# A helical minibinder against a plasmid stabilization protein

The target, a plasmid stabilization system protein from Geotalea uraniireducens: MNKSMKIRFFPSAEAELQDAVNYFNSQCEGLGFEFAAEIQRTIERIISNPEAWTKLSVYCHRCRTKRFPHAVIYYIENNLLFVVSIMHMKREPNSWRTYLPPHKQ

The starting binder, 77 residues long: MSDIEEAKKEGEKLIKEFLKEVKKNYPGVDVKKIAEILFGYLKIMKSTSKDAKILEKIVKNALKMMLRIVKKKAKKQ

Folding the sequences together gives this model.
Amino acid sequence: MNKSMKIRFFPSAEAELQDAVNYFNSQCEGLGFEFAAEIQRTIERIISNPEAWTKLSVYCHRCRTKRFPHAVIYYIENNLLFVVSIMHMKREPNSWRTYLPPHKQ
Amino acid sequence: MSDIEEAKKEGEKLIKEFLKEVKKNYPGVDVKKIAEILFGYLKIMKSTSKDAKILEKIVKNALKMMLRIVKKKAKKQ
């Protein structure tokens, strides 16, 4: 892969990442570092094959982490990866839609 | 250079200084593994933060936690 795709986190995804990191570190010191590393690996899988993962809507896809009960909700536009949500899979399945403008929901 | 770009560079500097102190003060600890964890963490957290003060706090808190982990492992000898 010769092309570097820039990553943009929605404010919702930033908050969700930090909250999950804090949560896992509160359960076991250092587990939040492992969570962050798994999110990074998940993003790398997305960049390697952006269309391979479950399509949730016209724009958005879901790629599940391998080690945690979380998934990355994202879309690609103009060679930018927009991370919409880092979602625990037991949350209401459509909760991420409110983070998007109406035309991208 | 913007405030956020300065915070990214300061985060790298803080990690490097921390690793030197760990190597000096805790020679039995796997410093290479700790470096991989901290720089990987900074890499993703740089992608999530547009606020320099928030990023600086994230890095400093990570270093405080890692120091606790390092001290715990050193006492298990």

The target site is mostly helical, with hydrophobic Leu17, Phe33, Ala36 and Ile39 alongside polar Glu14, Glu34, Gln40 and Glu44. A strand supplies Ile7 and Phe9, and a loop supplies Glu29. The binder meets this surface with its helices 2 and 3.

Structures and binding changes alike are computed rather than measured, and reflect how convincing each variant's modelled interface is. Every swap is made in the binder, and each variant is compared with the parent, the best design so far.

## The middle of helix 2

Q: What happens with I44Q?

A: The swap is predicted to be severely damaging. The binder's Ile44 rests against the target's Leu17, Ile39 and Gln40, while the glutamine variant has no reliable placement. A polar amide probably suits this greasy patch poorly.

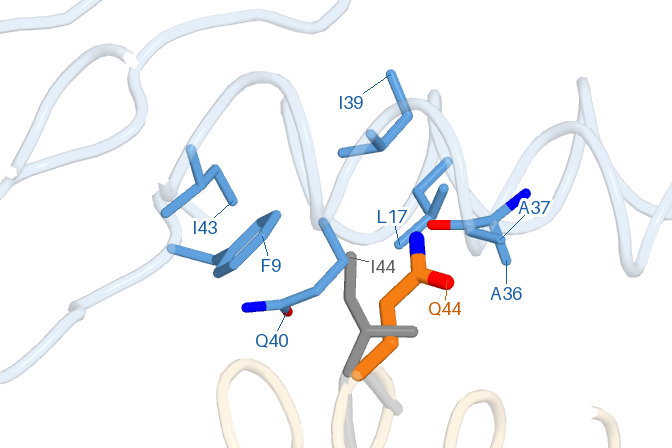
I44Q overlaid on the parent's pose near the target's Leu17, Ile39 and Gln40, with the old side chain gray, the new one orange and target residues blue. Throughout, dashed lines are the polar contacts of just the one model drawn; the text goes by what most predictions agree on, which may be fewer bonds.

Q: And I44L, at the same position?

A: This is a predicted gain, and the variant becomes the parent. Leucine keeps the target's Leu17 and Ile39 and trades Gln40 for Ala36, while the binder's Ser47 leaves the target's Phe9. Leucine branches farther from the backbone than isoleucine, which may fit the patch better.

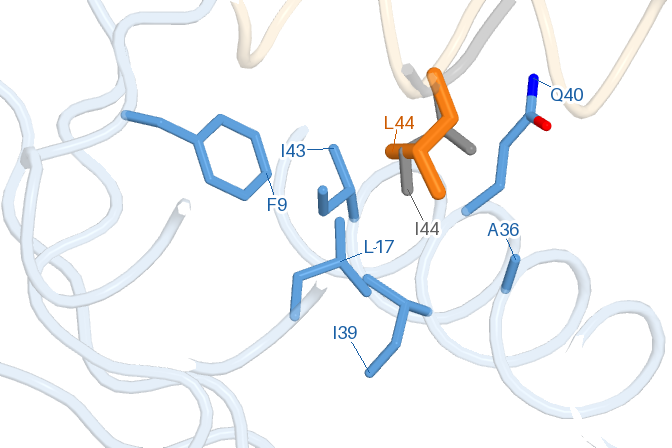
I44L beside the target's Leu17, Ala36, Ile39 and Gln40.

Q: How does L44P fare?

A: It is expected to reduce affinity sharply. Leucine's hold on the target's Leu17, Ala36 and Ile39 gives way to an uncertain pose. Proline has little reach and no backbone NH, so it probably both underfills the patch and disturbs the helix.

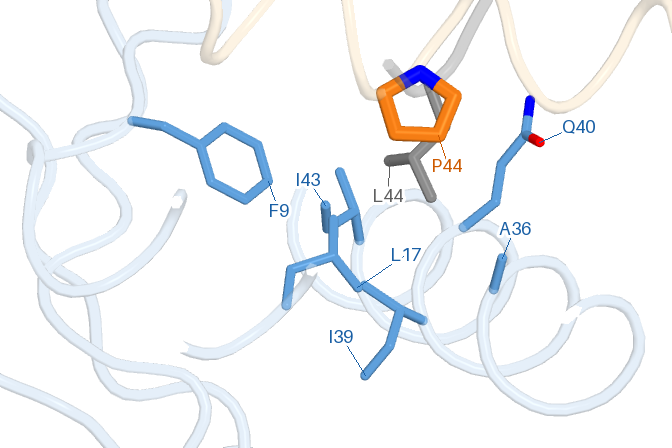
L44P overlaid on the parent's pose near the target's Leu17, Ala36 and Ile39.

Q: What if Y41Q and L44I are made together?

A: The pair is computed to be highly unfavorable. In the parent, the binder's Tyr41 lies against the target's Val21, Phe33 and Ala36, next to Leu44; the variant cannot be placed with confidence. Isoleucine at 44 supported a pose in the starting design, so suspicion falls on the polar glutamine, though it is never tested alone.

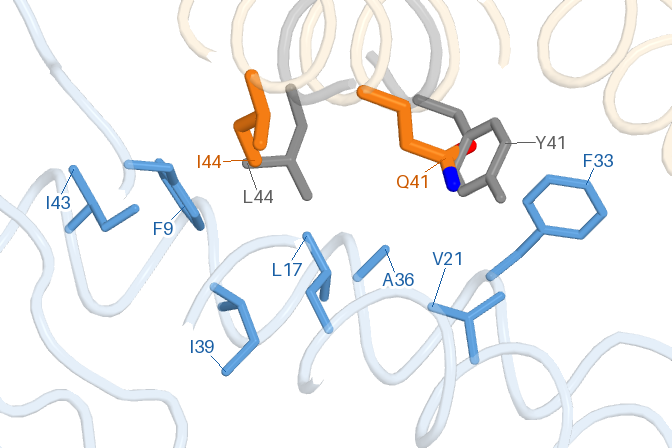
L44I and Y41Q with the target's Leu17, Val21, Phe33, Ala36 and Ile39.

## Around the target's Glu29 and Phe33

Q: What does I69V do in helix 3?

A: It is predicted to be advantageous and is carried forward. Valine touches the target's Glu29, as isoleucine does. Elsewhere, the binder's Leu38 reaches the target's Phe33, and its Arg68 settles against Glu29. Trimming one carbon may let the neighbors sit closer.

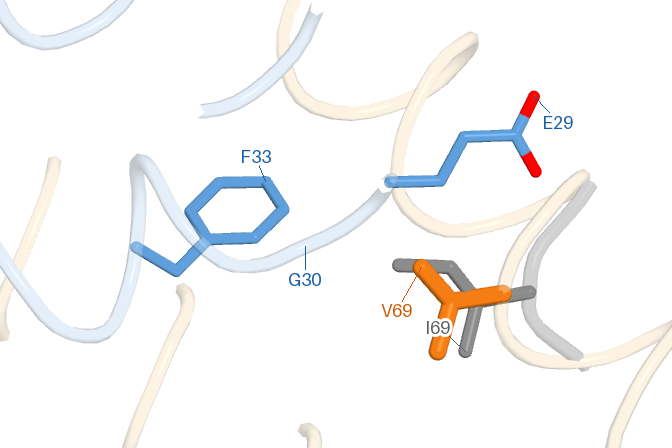
I69V near the target's Glu29, Gly30 and Phe33.

Q: What about I37Q, in helix 2?

A: Predicted affinity stays about level, so the parent stands. Glutamine leans on the target's Phe33 just as isoleucine does, suggesting that this position does not need a strictly hydrophobic side chain.

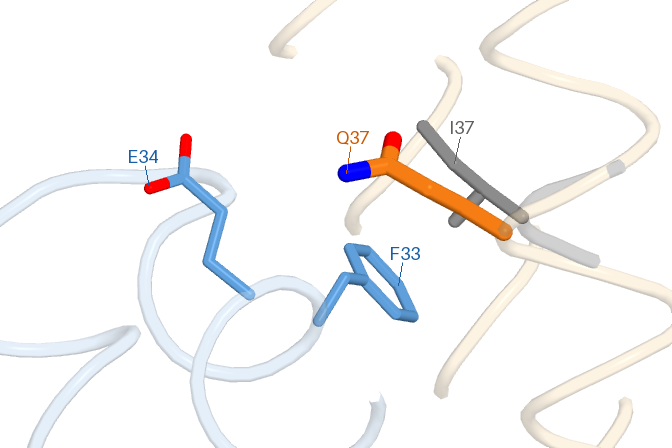
I37Q beside the target's Phe33 and Glu34.

Q: How does the interface respond to M66F?

A: The swap is computed to be neutral and is not kept. Either side chain meets the target's Phe33. Elsewhere, the binder's Ile37 gains the target's Glu34, and its Lys43 gains Gln40 and a salt bridge to Glu44. The binder's Leu38, Tyr41 and Met45 lose the target's Phe33, Val21 and Leu17, respectively. These shifts may simply offset one another.

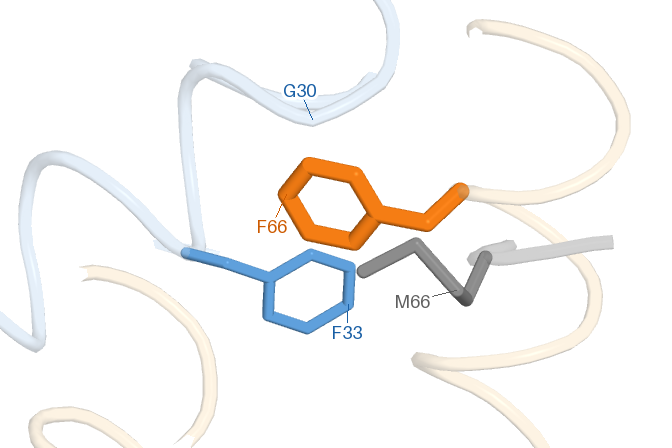
M66F beside the target's Gly30 and Phe33.

## The ends and flanks of the contact face

Q: What comes of combining T48I with K57R?

A: Together they are expected to enhance affinity, and both enter the parent. Isoleucine at 48 keeps threonine's partners, the target's Phe9 and Glu14, while neither residue at 57 touches the target consistently. The surrounding contacts shift just as with M66F, so those shifts alone do not explain the predicted gain. More hydrocarbon against Phe9 is a plausible cause, but neither swap is isolated.

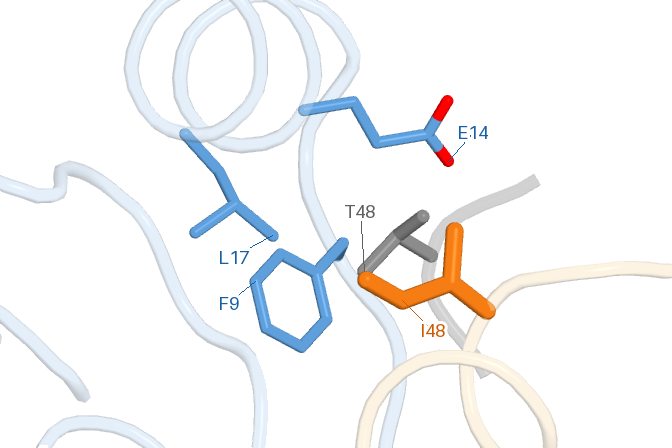
T48I beside the target's Phe9, Glu14 and Leu17.

Q: Where does I37R lead?

A: It brings a large predicted loss. Arginine keeps isoleucine's contacts with the target's Phe33 and Glu34 and adds a salt bridge to Glu34, but it also comes close to the target's Arg41 and Arg67. The binder's Leu44 loses a backbone hydrogen bond the parent makes to the target's Gln40, and its Ser47 leaves the target's Ile7. Repulsion between like charges probably outweighs the new bridge.

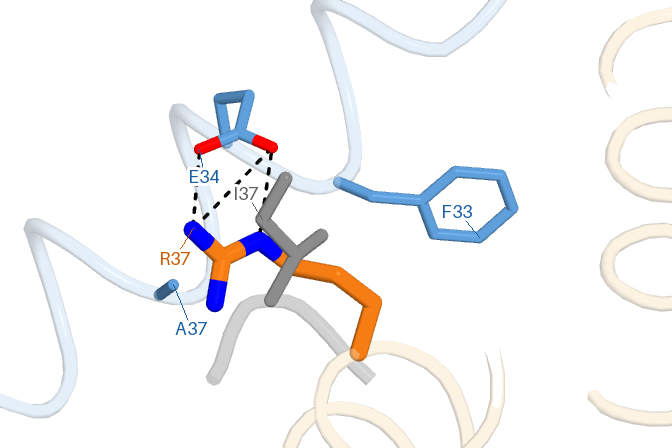
I37R near the target's Phe33, Glu34 and Ala37.

Q: What is the effect of M65T, in helix 3?

A: It is predicted to be tolerated, with no gain to carry forward. Methionine spans the target's Asn25, Glu29 and Phe33, whereas the shorter threonine touches only Phe33. The extra reach apparently adds little.

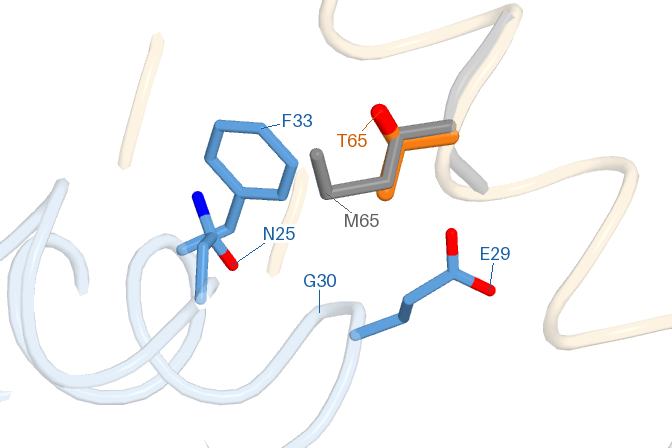
M65T with the target's Asn25, Glu29, Gly30 and Phe33.

Q: How do K43L and I48N perform as a pair?

A: They are predicted to be very damaging. Leucine at 43 still meets the target's Gln40 but cannot form lysine's salt bridge with Glu44. Asparagine at 48 keeps the target's Glu14 and loses Phe9. A charge pair and a hydrophobic contact vanish together, so either or both could be responsible.

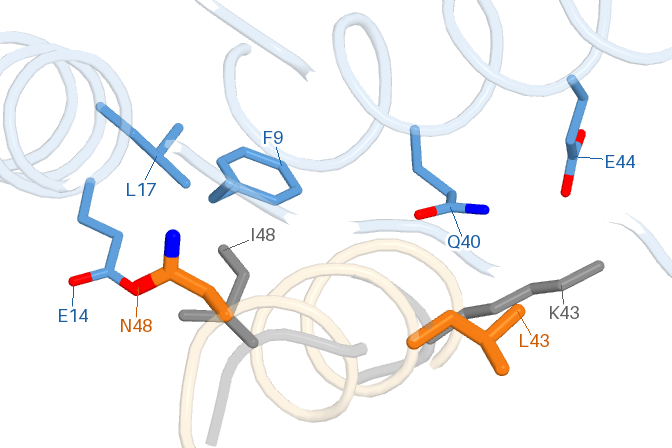
I48N and K43L with the target's Phe9, Glu14, Gln40 and Glu44.

Q: What does E36A change?

A: Computed binding hardly moves, and the parent is retained. Both glutamate and alanine only graze the target's Ala37, so this binder position seems too peripheral for its charge to count.

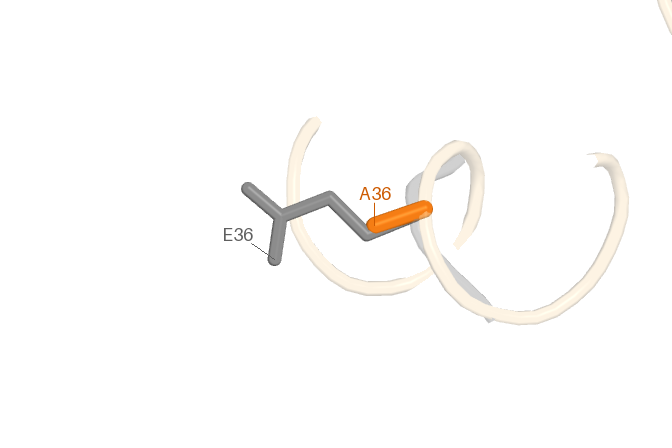
E36A, with no target residue close enough to be drawn.

Q: What follows from Y41F?

A: No real change in affinity is expected, so tyrosine stays. Phenylalanine meets the same target residues, Phe33 and Ala36, which suggests that the hydroxyl is dispensable.

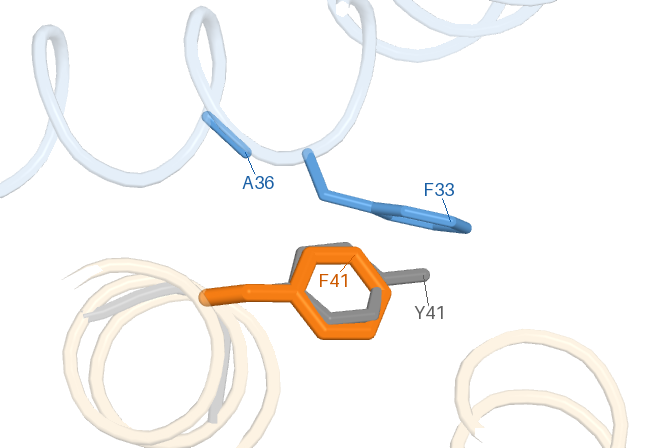
Y41F beside the target's Phe33 and Ala36.

Q: Back at position 37, what about I37N?

A: The swap is computed to be neutral and is set aside. Asparagine keeps the target's Glu34 but lets go of Phe33. Isoleucine, glutamine and asparagine all serve here, which supports the idea that arginine's trouble lies in its charge, or perhaps its length.

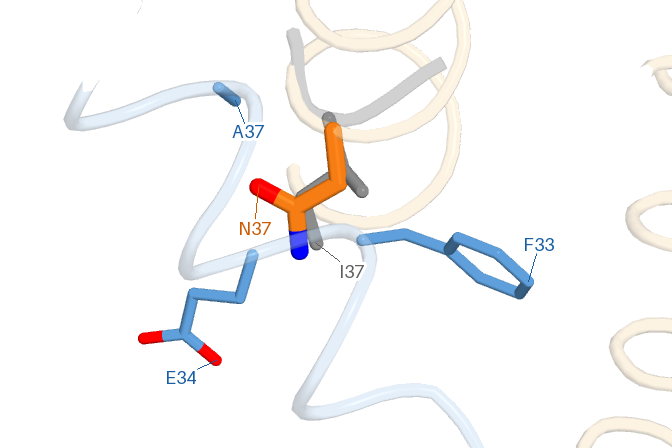
I37N near the target's Phe33, Glu34 and Ala37.

## From the target's strand to its loop

Q: What happens when S47P accompanies R68E?

A: The combination is expected to reduce affinity greatly. The binder's Ser47 rests on the target's Ile7, whereas proline only brushes Ile7 and Phe9. Glutamate at 68 forfeits arginine's salt bridge to the target's Glu29 and scarcely reaches it. The backbone hydrogen bond from the binder's Leu44 to the target's Gln40 also disappears. Proline may distort helix 2, and the glutamates may repel each other, but this variant cannot separate the two effects.

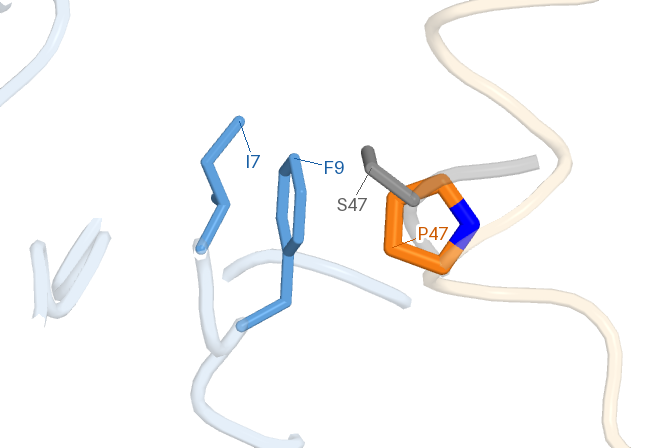
S47P beside the target's Ile7 and Phe9.

Q: How is V69Y received?

A: It is computed to be unfavorable. Valine sits against the target's Glu29, while tyrosine makes only glancing contact despite its size. With valine ahead of both isoleucine and tyrosine, this spot appears to prefer a compact side chain.

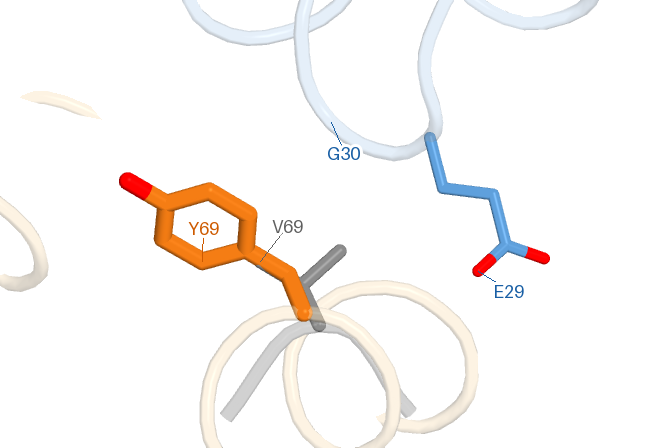
V69Y near the target's Glu29 and Gly30.

Q: What does L44S do?

A: The predicted loss is steep. In this parent, the binder's Leu44 nestles among the target's Phe9, Leu17, Ala36 and Ile39, and its backbone hydrogen-bonds to Gln40. With serine, no dependable pose emerges. Small and polar, it presumably leaves the hydrophobic patch unfilled.

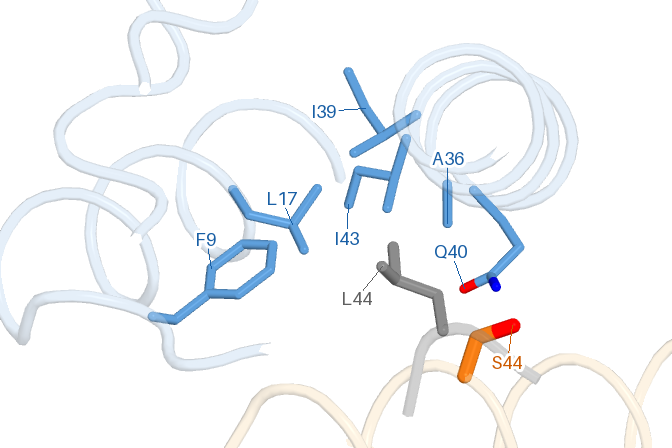
L44S with the target's Phe9, Leu17, Ala36, Ile39 and Gln40.

Q: What is the result of R68A?

A: It is predicted to be tolerated, and the parent is unchanged. Alanine gives up the salt bridge and hardly reaches the target's Glu29, so that bridge seems dispensable. Its loss alone is therefore unlikely to explain the result of S47P with R68E, leaving the proline, the added negative charge or both as suspects.

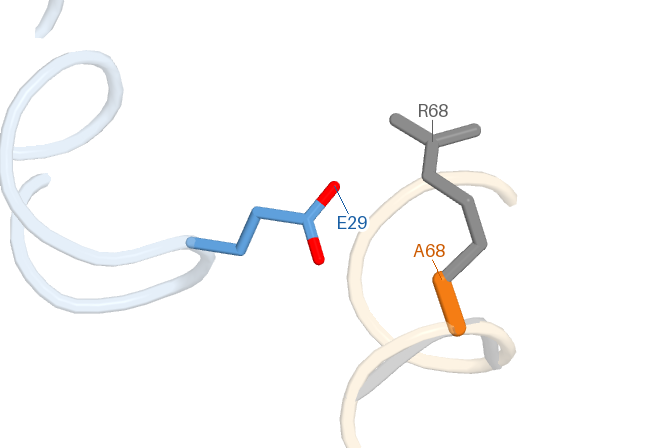
R68A beside the target's Glu29.

Q: And how does Y41L compare?

A: Expected affinity is much the same, so the swap is not adopted. Leucine keeps the target's Phe33 while dropping tyrosine's contact with Ala36. A sizeable hydrophobic side chain appears sufficient here, with or without a ring.

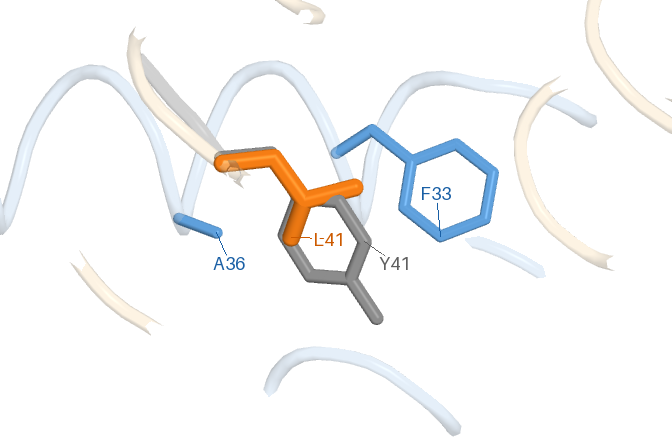
Y41L beside the target's Phe33 and Ala36.

## The whole interface

The best design carries I44L, T48I, K57R and I69V. Its interface is modelled with confidence, and its predicted binding is far better than that of the starting design.

Its sequence: MSDIEEAKKEGEKLIKEFLKEVKKNYPGVDVKKIAEILFGYLKLMKSISKDAKILERIVKNALKMMLRVVKKKAKKQ

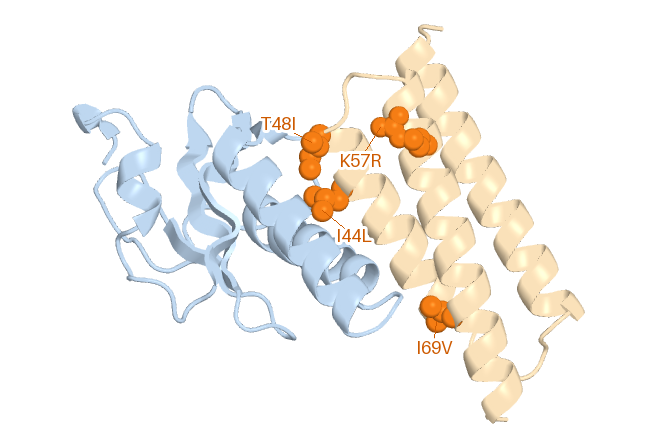
The final complex, with the target pale blue, the binder pale orange and the side chains that differ from the start as orange spheres.

Above all, the predictions favor leucine at binder position 44, filling the patch formed by the target's Phe9, Leu17, Ala36 and Ile39. Beside it, they favor a sizeable hydrophobe at 41 against the target's Phe33, whether tyrosine, phenylalanine or leucine. At 69, compact valine does best against the target's Glu29. Isoleucine at 48 on the target's Phe9 and lysine at 43 opposite its Glu44 also look worth keeping, though the evidence for both comes from paired swaps.

Binder positions 36, 65, 66 and 68 each accept a substitution with little predicted effect, and 37 accepts uncharged polar side chains. The predictions argue against glutamine, serine or proline at 44, a bulky ring at 69, and arginine at 37, where the target's own arginines lie close. More tentatively, because each comes with a second swap, they also discourage glutamine at 41, asparagine at 48, proline at 47 and glutamate at 68.